# Editing a minibinder against purine nucleoside phosphorylase

The target is a purine nucleoside phosphorylase from Chloroflexota, possibly one domain of the full protein. Its site includes an exposed strand, a neighboring helix and the surrounding loops.

Target sequence: MFGAGPGRGGGWVAQADAMVTDQPDTPLTMRFADCTPVLFYDPVKGVIGMAHAGWRGTVNGIAARVVGVMQRAFGCRPADIQAAIGPSIGPDRYQVGEEVVDAVMRYFGTTDGLIRRDPRDGTAYLNLWEANRRDLERAGVEDIEVAGLCTATRTDEFFSHRAEKGRTGRFGAVLSL

Starting binder, 70 residues: QKKYKLYILDLDYEPDSTETFYIPRFGGVKFKVTIKGNKATVEILEAESEVEVKASYDPEEKTLEIEVIQ

The predicted pose of the binder on its target:
Amino acid sequence: MFGAGPGRGGGWVAQADAMVTDQPDTPLTMRFADCTPVLFYDPVKGVIGMAHAGWRGTVNGIAARVVGVMQRAFGCRPADIQAAIGPSIGPDRYQVGEEVVDAVMRYFGTTDGLIRRDPRDGTAYLNLWEANRRDLERAGVEDIEVAGLCTATRTDEFFSHRAEKGRTGRFGAVLSL
Amino acid sequence: QKKYKLYILDLDYEPDSTETFYIPRFGGVKFKVTIKGNKATVEILEAESEVEVKASYDPEEKTLEIEVIQ
């Protein structure tokens, strides 16, 4: 069934990181567990997008790239785009290694507000919410909503959601025109 | 002429990848897209009506454009 990103068994290769369309009755559907959902809507051009932003996608600019497709393929103006960053693992729980810290520095030019370190042992934590918000802001998006709900610390709410979806630690998002 | 257009971005594209799609428009269309190098090819697996499915792949943007036309 279409509506979920690619990523199938039997010789399948990597799932899609994002999808964009302007067609009505074409739901965009993705399943999320430990990555950040980013949703896009341009009400002027009638365009929707959805991105699956883990740390790798985030530091490779997946959010800004979706804005770019909306601009080039559909004529969207970034200032008309409404973006939402959905529930996902939060900055208090998303521990990352130094290779990720280095990638954040390379892409954003700073770790301020993006990487927090435990003063006792230097363990680094990544704020995927702020990283994606900043990427959208740099791409010219002005209307950005961040849910601010950590799926790793809200397991009583997301546990029931996971059971209904049949996968541990996953939930779905649907966006349609 | 009715068209359905979708753009798909995949940062981790691998050569010779194959993806299967189902679109619930036009009475239902199931098709397979194979990306080999810079070229996308389409095989229609199931269709209830006469449709044309086109795909093109941009390796620099790692973006797949799909059109379904009735």

All structures and binding outcomes here are computed, and none has been tested by experiment. Each mutant is made from, and compared with, the best design so far, called the incumbent.

## 1. What does L9V/E19F do?

Binder Leu9, in the first strand, pairs its backbone with target Asp17 and Ala18 and packs against Ala18, Ile62, Arg65 and Val69. Binder Glu19, in the second strand, has no steady contact.

The mutant ranks lower and cannot be placed reliably. Valine may be too short to reach the helix, though E19F could share the blame.

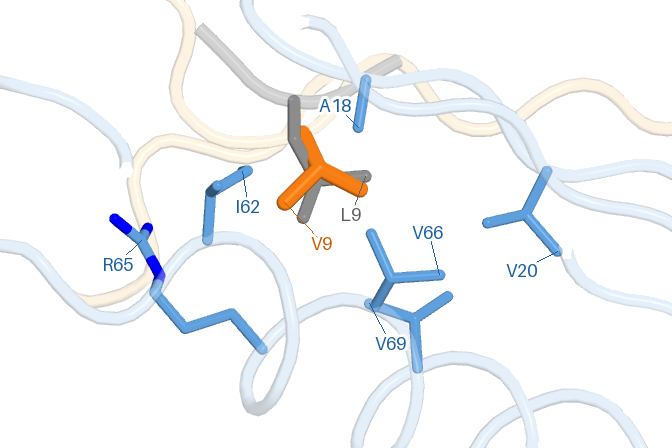
L9V, with the old side chain gray, the new one orange, and target residues including Ile62, Arg65 and Val69 blue. Throughout, dashed lines are the polar contacts of just the one model drawn; the text follows the consensus of the predictions, so the two can differ.

## 2. How does Y7R/E61I fare?

Binder Tyr7 pairs with the backbone of target Val20 and rests on Val69, Ala73 and Phe74. Binder loop residue Glu61 makes a backbone hydrogen bond to target Arg65 and a salt bridge with Arg72.

This is a poorer predicted binder, with no dependable pose. Isoleucine cannot form the salt bridge, and arginine may be unwelcome beside an already positive helix.

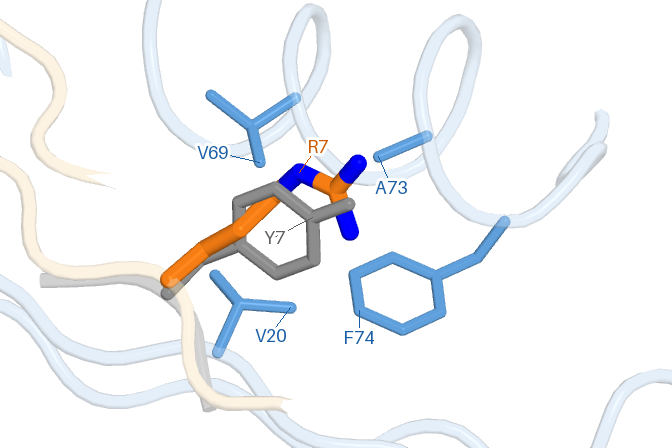
Y7R beside target Val20, Val69, Ala73 and Phe74.

## 3. What happens with K3E/L9S?

Binder Lys3 only grazes target Gln23, whereas binder Leu9 sits between the target's strand and helix.

The mutant ranks worse, and its placement is uncertain. Small, polar serine probably leaves the nonpolar patch uncovered, although the charge reversal may also count.

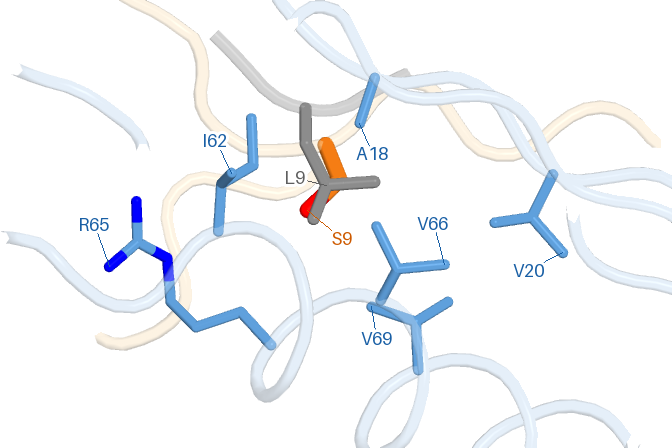
L9S among target Ala18, Ile62, Arg65 and Val69.

## 4. Where does L9Q/E19A rank?

Binder Leu9, which touches target Ile62 and Val69, becomes glutamine, while the binder's unengaged Glu19 becomes alanine.

It ranks lower, with no clear binding mode. Glutamine has the length that serine lacks, which suggests that position 9 also needs nonpolar character.

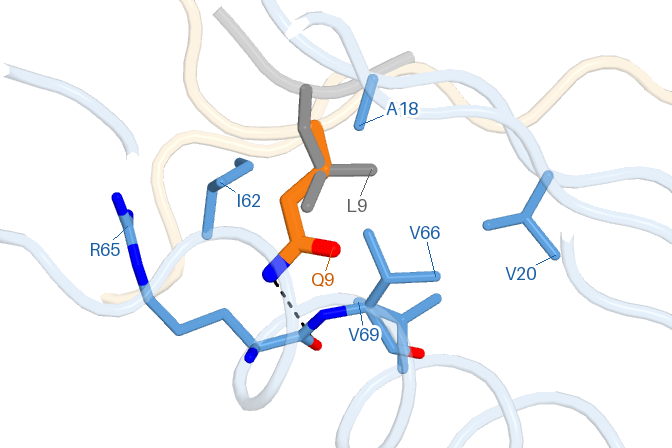
L9Q facing target Ala18, Ile62, Arg65 and Val69.

## 5. What about L9Q/L11Y?

The same edit to binder Leu9 now accompanies one at loop residue Leu11, which lies against target Asp17, Gly57, Asn60, Ile62 and Arg65.

The result is a poorer predicted binder without a trustworthy pose. Glutamine alone might account for that, so tyrosine's effect is unknown.

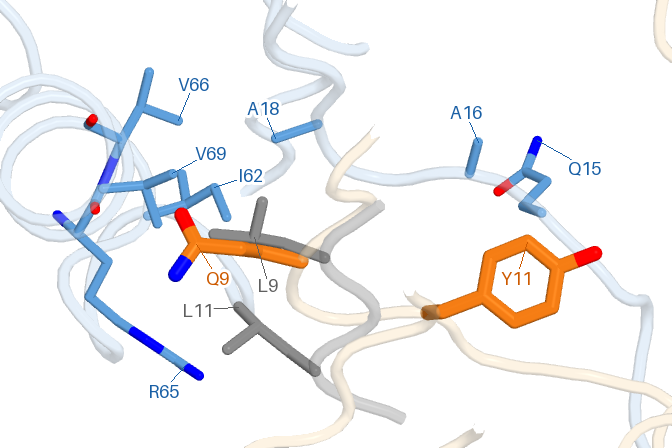
L9Q/L11Y near target Gln15, Ala16, Ile62 and Arg65.

## 6. What comes of E19I/T20V?

Binder Glu19 and Thr20 lie in the second strand, and neither touches the target consistently.

The mutant ranks worse and has no reliable placement. Both new residues generally suit strands, and the contacts do not explain the decline.

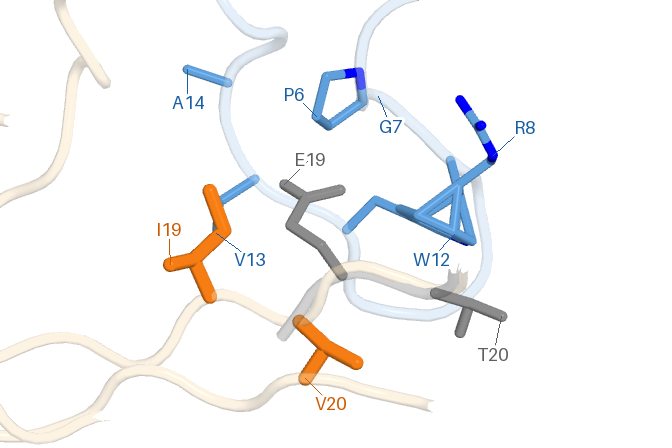
E19I/T20V laid onto the incumbent's pose, near target Arg8, Trp12 and Val13.

## 7. How does E19L/F21L compare?

Leucines replace binder Glu19 and Phe21, two second-strand residues without lasting target contacts.

The ranking is about the same, so the starting design remains the incumbent. The mutant's pose is too uncertain to show what either leucine does.

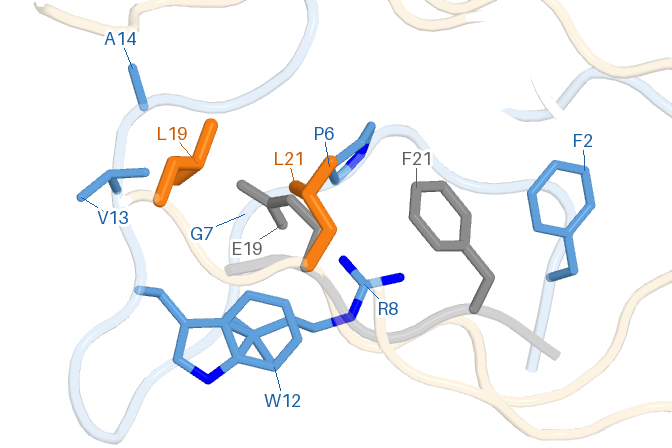
E19L/F21L laid onto the incumbent's pose, near target Phe2, Trp12 and Val13.

## 8. What does Y7E/R25G do?

Binder Tyr7 pairs with target Val20 and covers Val69, Ala73 and Phe74. Binder Arg25, in a loop, brushes target Pro24, Asp25 and Thr26.

This is a far better predicted binder and becomes the incumbent. Binder Glu7 keeps tyrosine's partners, while Gly25 lightly meets target Ala4, Gly5 and Pro6. The pose shifts: binder Tyr4 gains packing with target Asp22 and Pro24, binder Lys5 gains a backbone hydrogen bond to that aspartate, and binder Leu11 leaves target Asp17 and Gly57.

Glycine's flexibility may let the binder settle differently, and glutamate may suit the positive helix, but neither edit is tested alone.

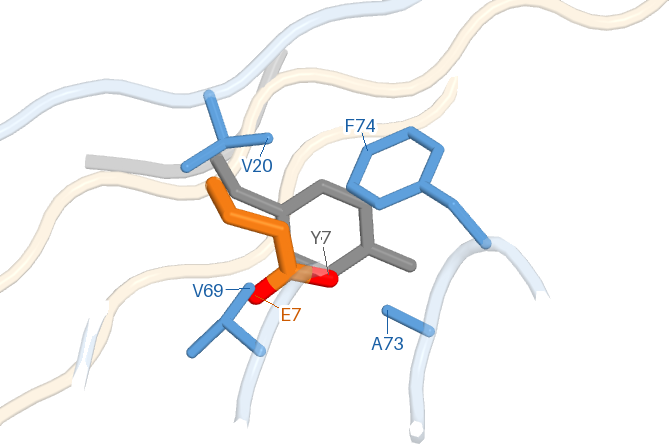
Y7E against target Val20, Val69, Ala73 and Phe74.

## 9. How does Y4M/L9D fare?

Binder Tyr4 lies along target Asp22, Gln23 and Pro24. Binder Leu9 nestles among target Ala18, Ile62, Arg65, Val66 and Val69.

The mutant ranks far lower, and no convincing pose emerges. Burying aspartate's charge in a mostly nonpolar patch is a likely cost, perhaps compounded by losing the tyrosine ring.

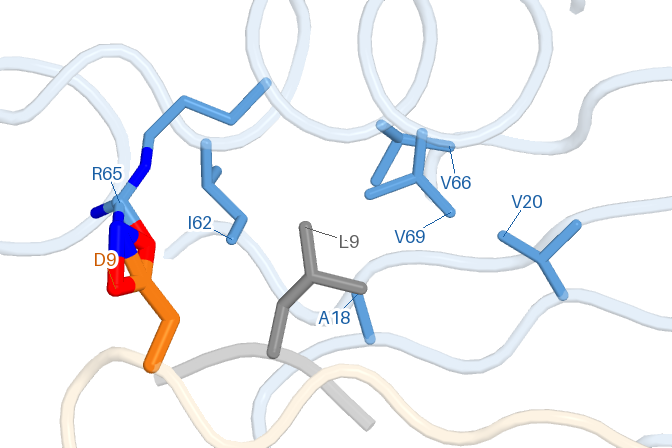
L9D among target Ala18, Ile62, Val66 and Val69.

## 10. What happens with Y4F/I8Y?

Binder Tyr4, against the target loop from Asp22 to Pro24, loses its hydroxyl. Binder Ile8, which contacts target Val13 and Met19, becomes a bulky aromatic.

The pair makes a far poorer predicted binder, with an unresolved pose. Crowding at position 8 is plausible, but the missing hydroxyl could matter too.

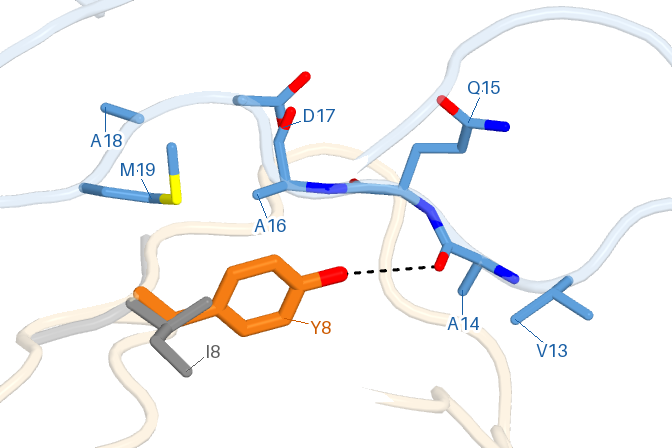
I8Y beside target Val13, Ala16 and Met19.

## 11. Where does Y22L/T63V rank?

Binder Tyr22, in the second strand, skims target Trp12. Binder Thr63, in the sixth, has no steady contact.

The mutant ranks higher and takes over as incumbent. Binder Leu22 still only skims the tryptophan, Val63 just reaches target Val69, and binder Ile8 gains packing against target Trp12. Such light contacts at the edited positions explain little, so the benefit may be indirect.

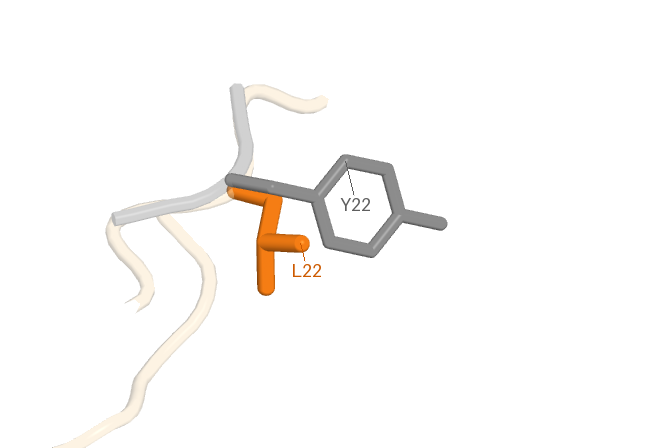
Y22L, with no target residue close enough to be drawn.

## 12. What comes of F26Q/E61Q?

Binder loop residue Phe26 leans on target Gln23 and Thr26, and binder Glu61 makes a backbone hydrogen bond to target Arg65.

The mutant ranks worse. Binder Gln61 keeps that bond, but Gln26 has no steady contact and Gly27 loses a backbone hydrogen bond to target Gln23. A looser loop, or less negative charge near the target's arginines, could be responsible.

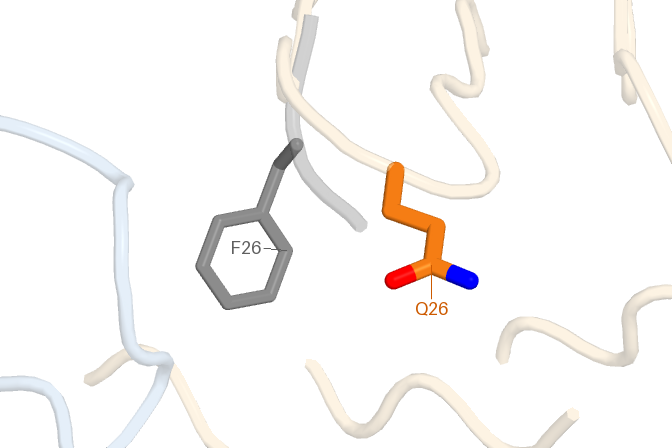
F26Q, with the old binder laid onto the new pose and no target residue near enough to draw.

## 13. What about E7Y/L11H?

Binder Glu7, over target Val69, Ala73 and Phe74, returns to tyrosine. Binder Leu11 at this stage only grazes target Gln15 and Ala16.

This one ranks lower. Binder Tyr7 keeps the same partners and His11 hydrogen-bonds to target Asp17. However, binder Asp10 loses its salt bridge with target Arg65, and binder Lys5 its hydrogen bond to target Ala73. These losses may outweigh the gains, though neither edit can be singled out.

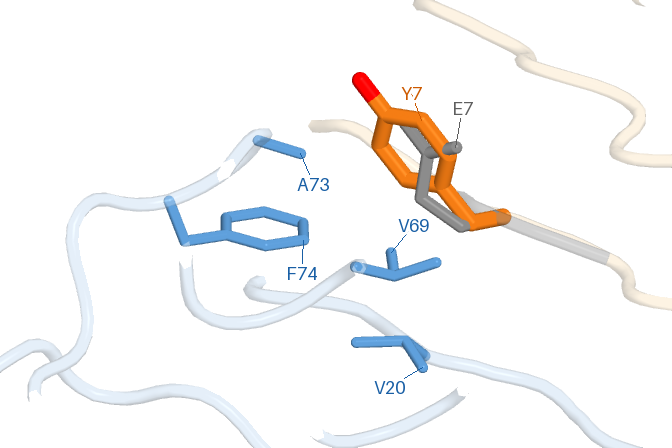
E7Y beside target Val20, Val69, Ala73 and Phe74.

## 14. How does D10F/F26S compare?

Binder Asp10 forms a salt bridge with target Arg65 but sits against the like-charged Asp17. Binder Phe26 rests on target Gln23 and Thr26.

A better predicted binder results, and both edits are carried forward. In a shifted pose, binder Phe10 packs against target Trp12, Gln15 and Ala16 and makes a backbone hydrogen bond to Arg65, while binder Ser26 merely brushes target Gln23. Binder Lys5 gains backbone pairing with target Asp22, and binder Leu11 returns to target Asp17.

Exchanging charge repulsion for aromatic packing is a plausible reason, though serine may contribute.

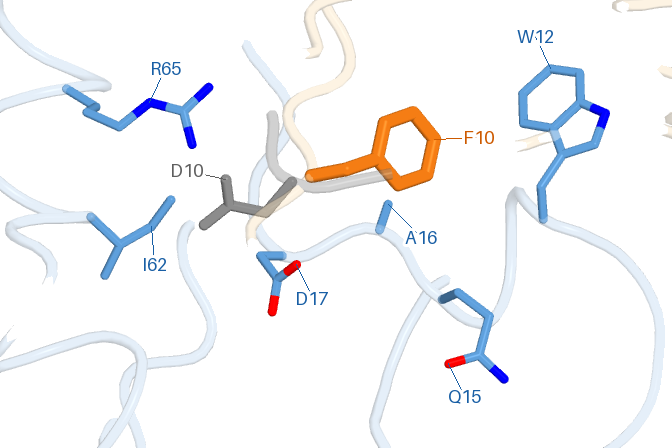
D10F among target Trp12, Gln15, Ala16, Asp17 and Arg65.

## 15. What does Y4H/K5E do?

Binder Tyr4 covers target Asp22 through Pro24. Binder Lys5 makes backbone hydrogen bonds to target Thr21 and Asp22, lies on Phe74 and bonds to the backbone of Ala73.

The mutant ranks far worse. Binder His4 hydrogen-bonds to target Asp22 and Gln23, but binder Glu5 loses the bond to target Ala73. Binder Tyr13, Pro15 and Ser17 also lose contacts with target Trp12. Glutamate cannot donate lysine's hydrogen bond, which may be part of the cost.

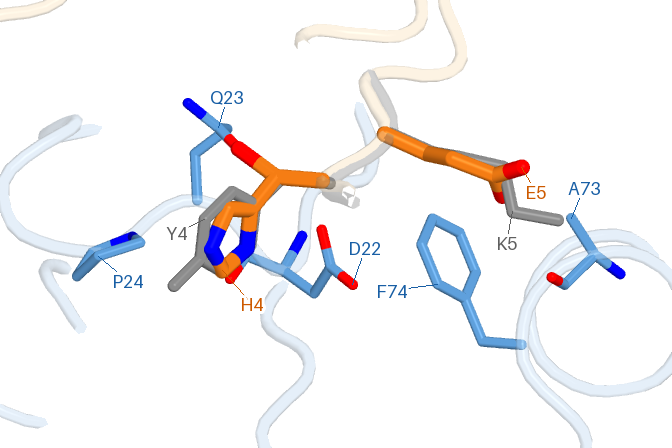
Y4H/K5E near target Asp22, Gln23, Pro24, Ala73 and Phe74.

## 16. How does Y4H/F21S fare?

Binder Tyr4, on the target loop, again becomes histidine. Binder Phe21 by now packs against target Phe2, Trp12 and Val13.

It is a poorer predicted binder. Binder His4 bonds to the backbone of target Asp22, while binder Ser21 scarcely reaches target Gly11 and Trp12. Binder Phe10, Tyr13 and Pro15 all lose their packing on that tryptophan, suggesting a weakened nonpolar cluster. Both Y4H mutants lose contacts there, so histidine may play a part.

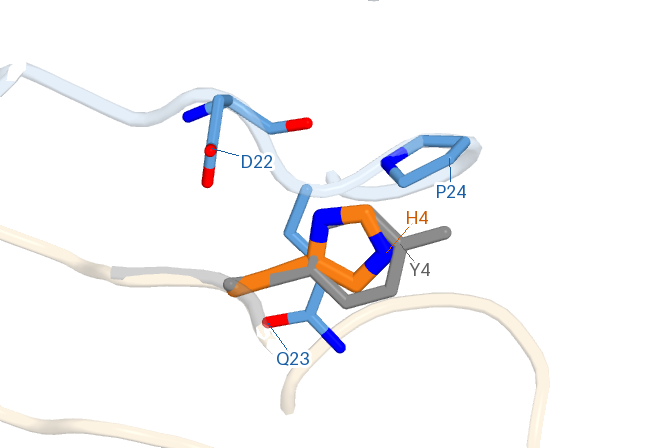
Y4H beside target Asp22, Gln23 and Pro24.

## 17. What happens with F10H/L11F?

Binder Phe10 contacts target Trp12, Gln15 and Ala16, and binder Leu11 contacts target Asp17, Gly57 and Ile62.

The mutant ranks far lower. Binder His10 hydrogen-bonds to target Gln15 and Asp17 but no longer packs against Trp12, while binder Phe11 adds target Asn60 and Arg65. The new contacts apparently fail to repay the lost tryptophan packing, or phenylalanine may be too bulky at position 11.

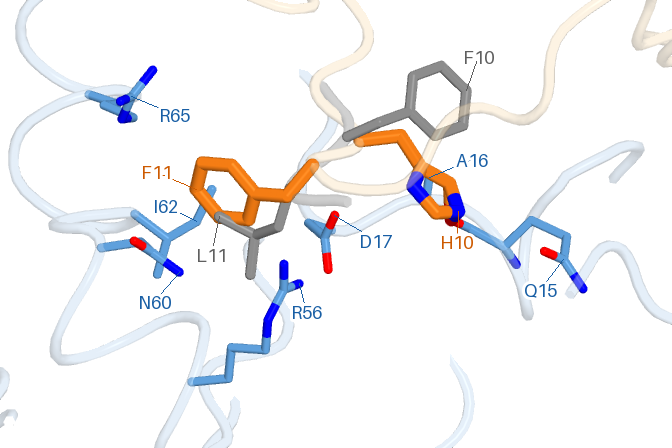
F10H/L11F among target Gln15, Asp17, Asn60, Ile62 and Arg65.

## Which design comes out on top?

Mutant 14, carrying Y7E/D10F/Y22L/R25G/F26S/T63V, is a far better predicted binder than the start, and its interface is modeled with confidence.

Final sequence: QKKYKLEILFLDYEPDSTETFLIPGSGGVKFKVTIKGNKATVEILEAESEVEVKASYDPEEKVLEIEVIQ

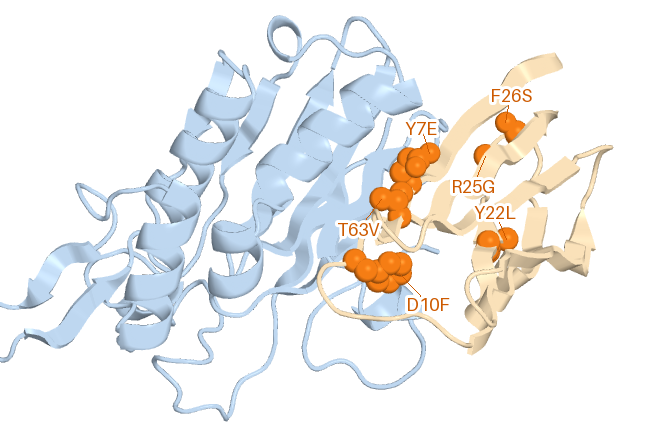
The final complex, with the target pale blue, the binder pale orange and side chains that differ from the start as orange spheres.

## What does this target want from a binder?

The predictions favor a binder strand whose positions 5, 7 and 9 pair with the target backbone from Asp17 to Asp22. Because edits come in pairs, individual side-chain preferences are inferences.

Along that binder strand, the favored residues are tyrosine at 4 against the target loop, lysine at 5 reaching target Ala73, glutamate at 7 beside the helix, and isoleucine at 8 on target Met19. Leucines at binder 9 and 11 cover the patch around target Ile62. Phenylalanines at binder 10 and 21 help enclose target Trp12, along with binder Tyr13, Pro15, Val33, Ile35 and Leu64. The best design also has small loop residues at 25 and 26 and retains Glu61.

The predictions argue against shorter, polar or charged replacements for binder Leu9, extra bulk at 8, and acidic residues at 5 or 10. They also disfavor giving up packing around target Trp12 in exchange for extra hydrogen bonds.